# Tuning a minibinder against the TPR domain of cytochrome c-type biogenesis protein H

The target, a cytochrome c-type biogenesis protein H TPR domain-containing protein from Enterobacterales: MQDKIRANPQNSEQWALLGEYYLWQNDYSNSLLAYRQALQLRGENAELYAALATVLYYQASQHMTVQARAMIDKALALDSNEITALMLLASDAFMQANYAQAIELWQKVMDLNSPRINRTQLVESINMAKLLQRRSD

The starting 65-residue minibinder: LMEIILEEAKDVEKALKKAYNEVLELPKIMEDDGELERIAYEVMRYLFRHMIWGTLVNEDKLKSQ

The two are predicted to dock like this:
């Protein structure tokens, strides 16, 4: 049973690795092509939808377009605790000065205790949101 | 001020801590015309990229034991 997993996941994994590589090169077009190929090979996958949402959001200069939001919604429908999707929603809430929502979402991510996050950066982001929230009273 | 913060900080965590301390150390008696909040937004906007992109996984990274 496990023998088939190597053939399919390895192809999708290589495309996802290319998608991430292109993202870090700020090459959003090639990043999208690679992540979409990974998704086509894997089928519906929360982490791949969240990766697509990330690339779309940054391609749009950190704006929550209809396309980026659709990918976030698909990711969260498959896994309501998908960390990258939650982080996108939290950071966008912060950019909209919705500090209460940003804090709530970042605290949810903290409570998941995932090794995927830098807890120091998350605590400091929460602290900044609390500081700005108090100044806007 | 933004250029100085980014030039002095060589990594995301140093830049984030410097931005937080600049906002925190402003005296409450200091008149605030929103310029520091705008600077904080720009620094955080820059740093969110690293925070979010660092959470990305490929489909097999989560299959640890």

The site is mostly helical. The binder's second helix lies across a hydrophobic stretch that includes target Met87, Phe94 and Met95, while its first helix meets target Gln121, Glu124 and Met128. All structures and binding outcomes here are computed predictions, not measurements.

Every mutation is made in the binder. Each step starts from the current lead, the best design so far.

## Step 1: tryptophan 53 to isoleucine, asparagine 58 to tyrosine

True or false: these mutations strengthen binding.

Result: False; predicted binding is essentially unchanged.

Isoleucine keeps tryptophan's contacts with target Leu23 and Trp24 but loses Tyr28 and Tyr58, suggesting that the large ring is dispensable. The new tyrosine only grazes the target. The starting design remains the current lead.

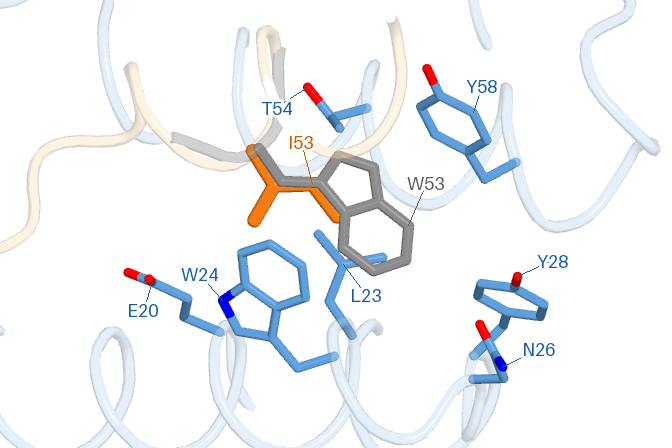
Tryptophan 53 to isoleucine, with the old side chain gray, the new one orange, and target residues including Leu23 and Trp24 blue. Each close-up shows one of several predicted models, with close polar atoms joined by dashes; the text follows the consensus of the predictions, so the two can differ.

## Step 2: phenylalanine 48 to tyrosine

Is this variant a stronger binder than the current lead?

Result: No, it is predicted to be weaker.

Phenylalanine nestles among target Ser91, Phe94, Met95 and Trp106, whereas the variant cannot be placed reliably. This largely nonpolar pocket probably accommodates an added hydroxyl poorly. Phenylalanine stays.

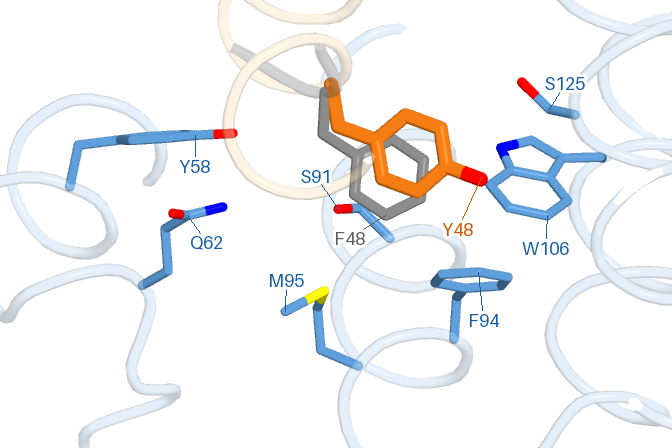
Phenylalanine 48 to tyrosine, among target Ser91, Phe94, Met95 and Trp106.

## Step 3: methionine 51 to glutamate, tryptophan 53 to isoleucine, threonine 55 to aspartate

Does this trio weaken or strengthen the binder's grip?

Result: It greatly weakens the predicted grip.

Binder Met51 normally touches target Met87, and binder Thr55 hydrogen-bonds to target Thr84. The variant has no dependable modelled position and is dropped. Since step 1 tolerates the isoleucine, burying new negative charges is the likelier problem.

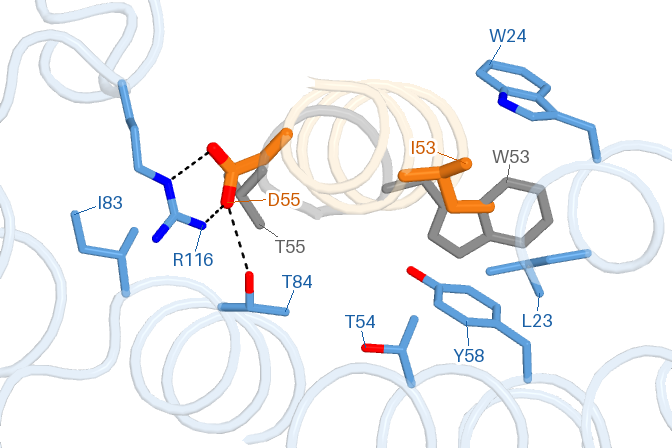
Tryptophan 53 to isoleucine and threonine 55 to aspartate, near target Trp24, Ile83 and Thr84.

## Step 4: tyrosine 41 to methionine, isoleucine 52 to serine, glutamate 59 to lysine

What would you expect from these mutations?

Result: Expect weaker binding, likely.

Methionine loses tyrosine's hydrogen bond to target Tyr99, serine gives up isoleucine's contacts with target Met87 and Leu88, and lysine touches target Leu17 instead of Glu13. The binder also shifts. Lost hydrophobic packing is a plausible cause, though no mutation is isolated. None is kept.

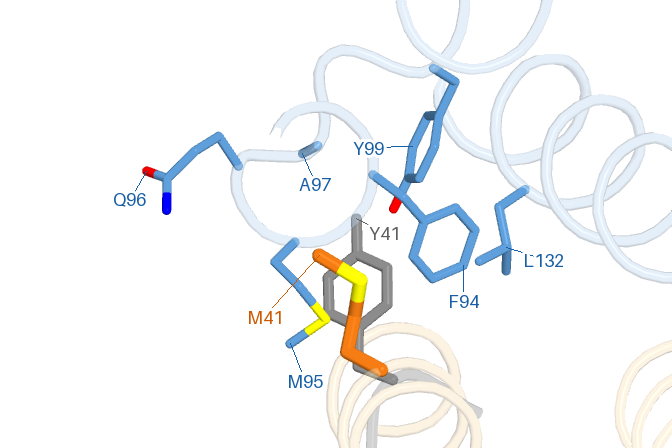
Tyrosine 41 to methionine, beside target Phe94, Met95 and Tyr99.

## Step 5: leucine 16 to methionine, alanine 40 to glycine, leucine 56 to proline

What consequence does this combination have for binding?

Result: Predicted binding becomes much weaker.

In the current lead, Leu16 meets target Gln121, Ala40 meets target Met128, and Leu56 meets target Ala51, Thr54 and Thr84. The variant's placement is uncertain, but glycine and proline both tend to destabilize helices and may disrupt the binder's second. The combination is dropped.

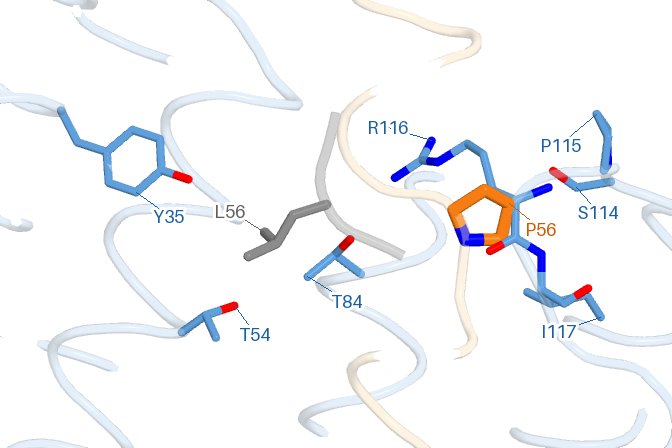
Leucine 56 to proline, overlaid on the earlier design's pose near target Thr54 and Thr84.

## Step 6: proline 27 to aspartate, glutamate 59 to serine

Suppose both go in: what happens to binding?

Result: Predicted binding increases sharply.

Proline makes no lasting contact, whereas aspartate touches target Leu131 and forms a salt bridge and backbone hydrogen bond with target Arg135. Binder Met30 and Asp33 also engage that arginine. Serine loses glutamate's contact with target Glu13. The arginine network may explain the gain, but the mutations are not tested separately. Both enter the current lead.

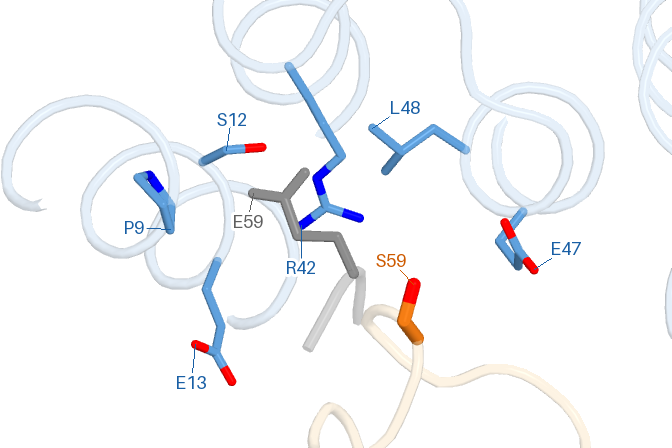
Glutamate 59 to serine, near target Glu13, Arg42 and Glu47.

## Step 7: asparagine 58 to lysine

True or false: lysine here strengthens binding.

Result: False; modelled binding is essentially unchanged.

Asparagine has no consistent partner in the current lead. Lysine reaches target Arg116, but two positive side chains probably gain little from meeting. Asparagine stays.

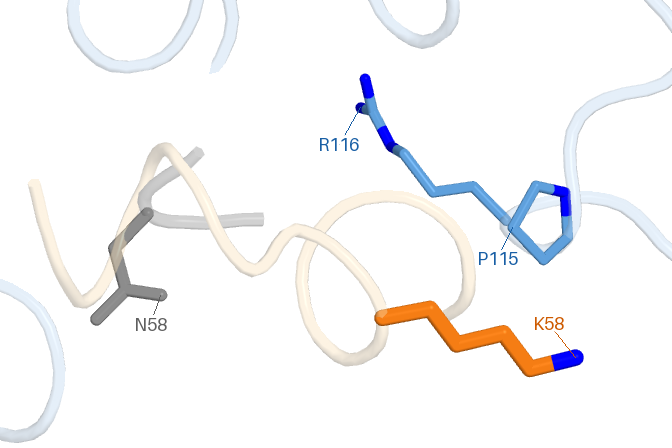
Asparagine 58 to lysine near target Pro115 and Arg116, with the old binder overlaid on the new pose.

## Step 8: lysine 63 to aspartate

Does the aspartate variant bind more strongly than the current lead?

Result: No, the two are predicted to be equivalent.

Lysine skims target Glu20, while aspartate forms a salt bridge with target Arg42. Binder Leu56 loses contact with target Thr54, perhaps offsetting that bridge. Lysine stays.

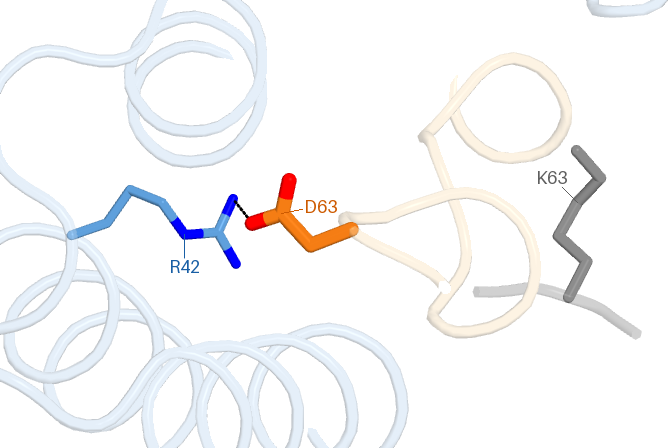
Lysine 63 to aspartate near target Arg42, with the old binder overlaid on the new pose.

## Step 9: aspartate 32 to phenylalanine, glutamate 37 to glutamine, arginine 45 to tyrosine

Do these mutations loosen or tighten the grip?

Result: They loosen the predicted grip.

Binder positions 32 and 37 keep their contacts. Tyrosine still rests against target Gln62 and Met95 but lacks arginine's hydrogen bonds to Gln62, which may contribute to the decline. The current lead stands.

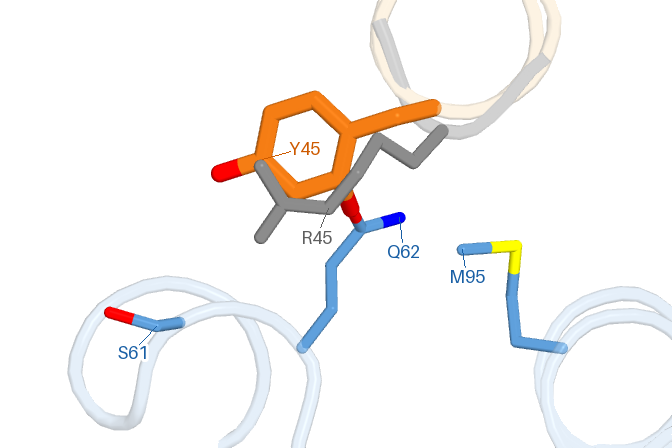
Arginine 45 to tyrosine, beside target Ser61, Gln62 and Met95.

## Step 10: aspartate 60 to arginine

What would you expect from this charge reversal?

Result: Expect much stronger binding, probably.

Aspartate has no stable partner. Arginine stretches along target Glu13, Ala16 and Leu17 and forms a salt bridge with Glu20, so its length and charge appear to suit this acidic patch. The binder's N-terminus also gains contacts with target Leu17 and Tyr21, while some first-helix contacts with target Gln121 disappear. This becomes the current lead.

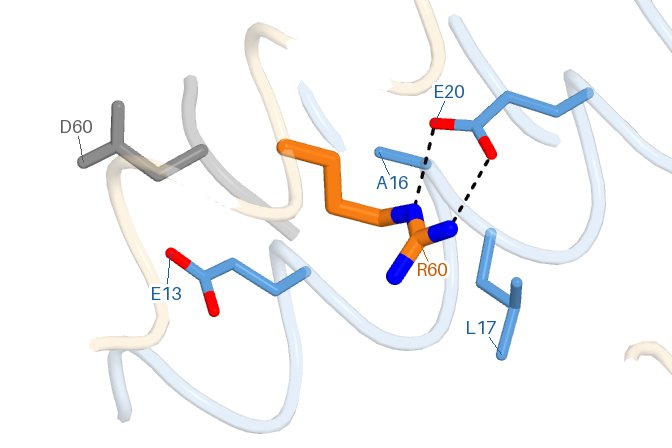
Aspartate 60 to arginine, beside target Glu13, Ala16, Leu17 and Glu20.

## Step 11: tyrosine 41 to lysine, glycine 54 to methionine

What consequence does this pair have for binding?

Result: Essentially none, according to the prediction.

Lysine loses tyrosine's contacts with target Phe94 and Leu132, but still touches Tyr99 and hydrogen-bonds to the target's Met95 backbone, which may compensate. Methionine, like glycine, only brushes target Arg116. The pair is not adopted.

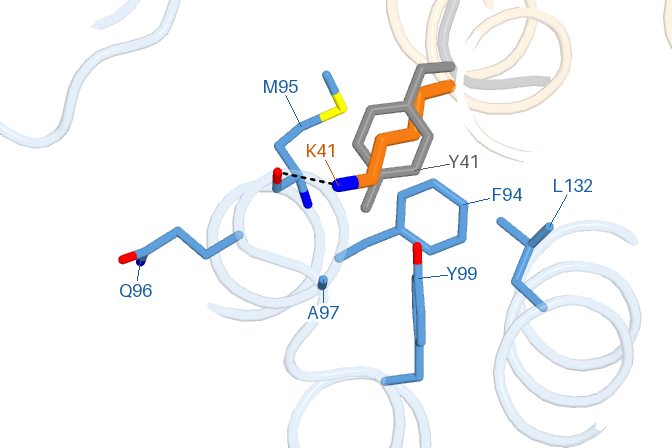
Tyrosine 41 to lysine, beside target Met95, Ala97 and Tyr99.

## Step 12: tyrosine 41 to lysine, glycine 54 to methionine, serine 59 to glutamate

If all three go in, what happens to binding?

Result: Predicted binding stays put.

The first two mutations behave much as in step 11. Glutamate replaces serine's hydrogen bond to target Glu47 with a close approach of like charges, at no apparent cost. The current lead stands.

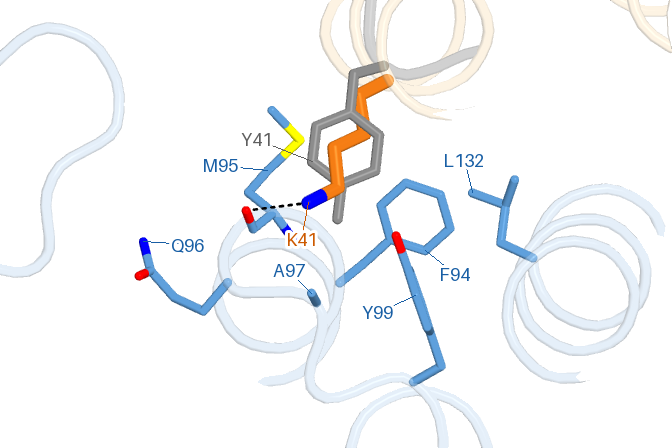
Tyrosine 41 to lysine, near target Phe94, Met95 and Tyr99.

## Step 13: tryptophan 53 to isoleucine, glycine 54 to methionine, serine 59 to glutamate

True or false: this combination strengthens binding.

Result: True, predicted binding improves.

Isoleucine loses tryptophan's hydrogen bond to the target's Glu20 backbone but stays against target Leu23 and Trp24. Methionine makes only glancing contacts, and glutamate forms a salt bridge with target Arg116 despite nearby Glu47. Each mutation also appears in an earlier neutral variant, so the benefit may depend on context. All three join the current lead.

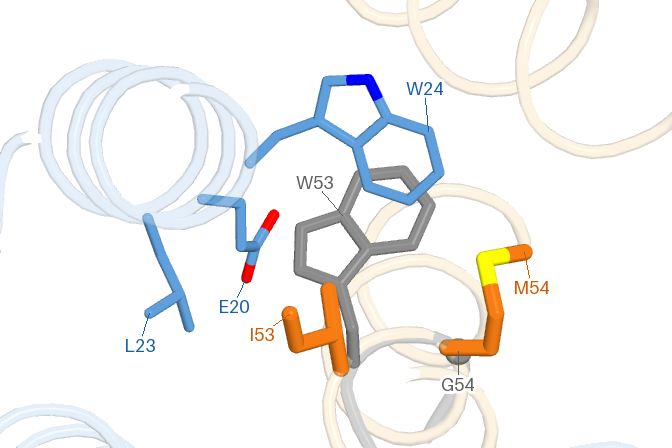
Tryptophan 53 to isoleucine and glycine 54 to methionine, near target Glu20, Leu23 and Trp24.

## Step 14: aspartate 33 to serine

Is the serine variant a stronger binder than the current lead?

Result: No, its computed binding is weaker.

Serine hydrogen-bonds to target Arg135 but cannot reproduce aspartate's salt bridge, suggesting that charge matters here. Binder Leu1 also loses its contacts with target Leu17, Leu18 and Tyr21. Aspartate stays.

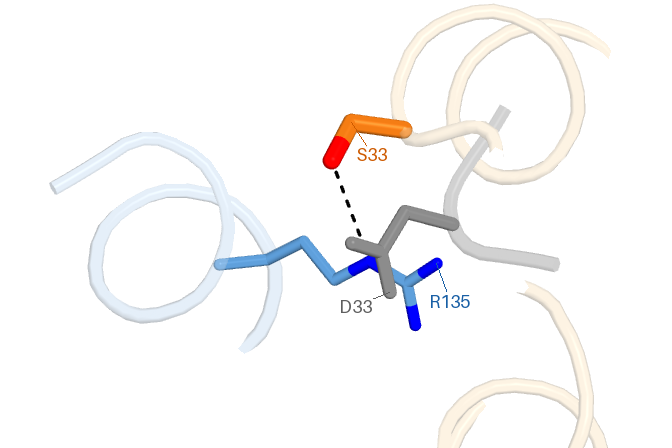
Aspartate 33 to serine, beside target Arg135.

## Step 15: lysine 17 to glutamate, valine 23 to leucine, tyrosine 41 to leucine

Does this set weaken or strengthen the grip?

Result: It greatly weakens the modelled grip.

Glutamate forfeits lysine's salt bridge with target Glu124. Binder position 23 still touches target Met128, while Leu41 loses tyrosine's hydrogen bonds. Because lysine is tolerated at position 41, losing the ring is probably not the whole explanation, and the charge reversal may matter too. None is kept.

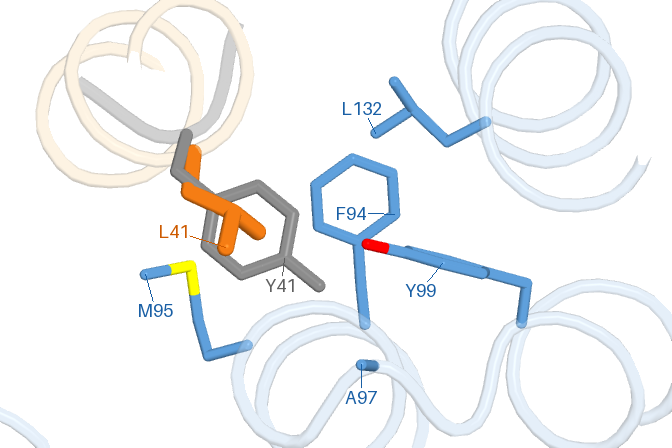
Tyrosine 41 to leucine, among target Phe94, Met95, Tyr99 and Leu132.

## Step 16: glutamate 59 to glutamine

What would you expect from removing this charge?

Result: Expect roughly unchanged binding.

Glutamine still lies against target Glu47 and Arg116. It loses both the repulsion from the former and the salt bridge to the latter, effects that may cancel. Glutamate stays.

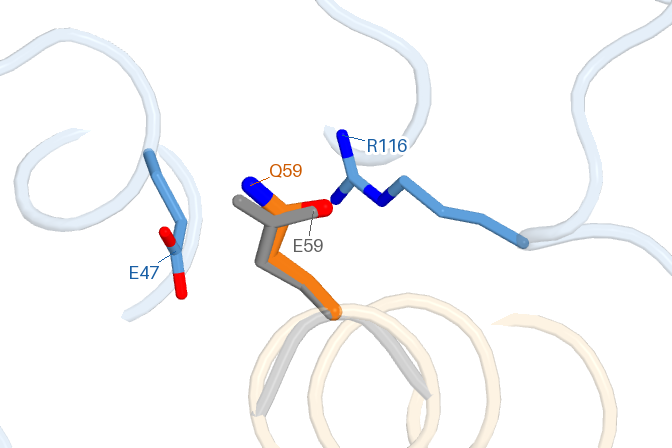
Glutamate 59 to glutamine, beside target Glu47 and Arg116.

## What this target wants from a binder

The best design overall comes from step 13 and is predicted to bind far more strongly than the start. It carries proline 27 to aspartate, tryptophan 53 to isoleucine, glycine 54 to methionine and aspartate 60 to arginine, with position 59 back at glutamate.

Its sequence: LMEIILEEAKDVEKALKKAYNEVLELDKIMEDDGELERIAYEVMRYLFRHMIIMTLVNERKLKSQ

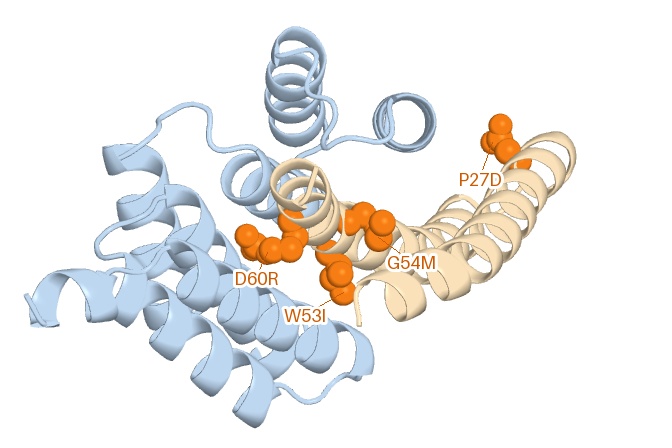
The final complex, with the target pale blue, the binder pale orange, and side chains that differ from the start as orange spheres.

The predictions favor a hydrophobic center on the binder's second helix: phenylalanine at 48, supported by Met44, Met51, Ile52 and Leu56. Isoleucine suffices at 53.

Around that center, they favor complementary charges: binder Asp27 and Asp33 at target Arg135, binder Arg60 among target Glu13, Glu20 and Glu47, and probably binder Lys17 at target Glu124. Hydrogen-bonding side chains appear useful at binder positions 41, 45 and 55, while 58, 59 and 63 are more forgiving.

They disfavor tyrosine at binder position 48 and serine at 33. On the less direct evidence of combined mutations, they also argue against acids at 51 and 55, a small polar residue at 52, and helix-destabilizing residues at 40 and 56.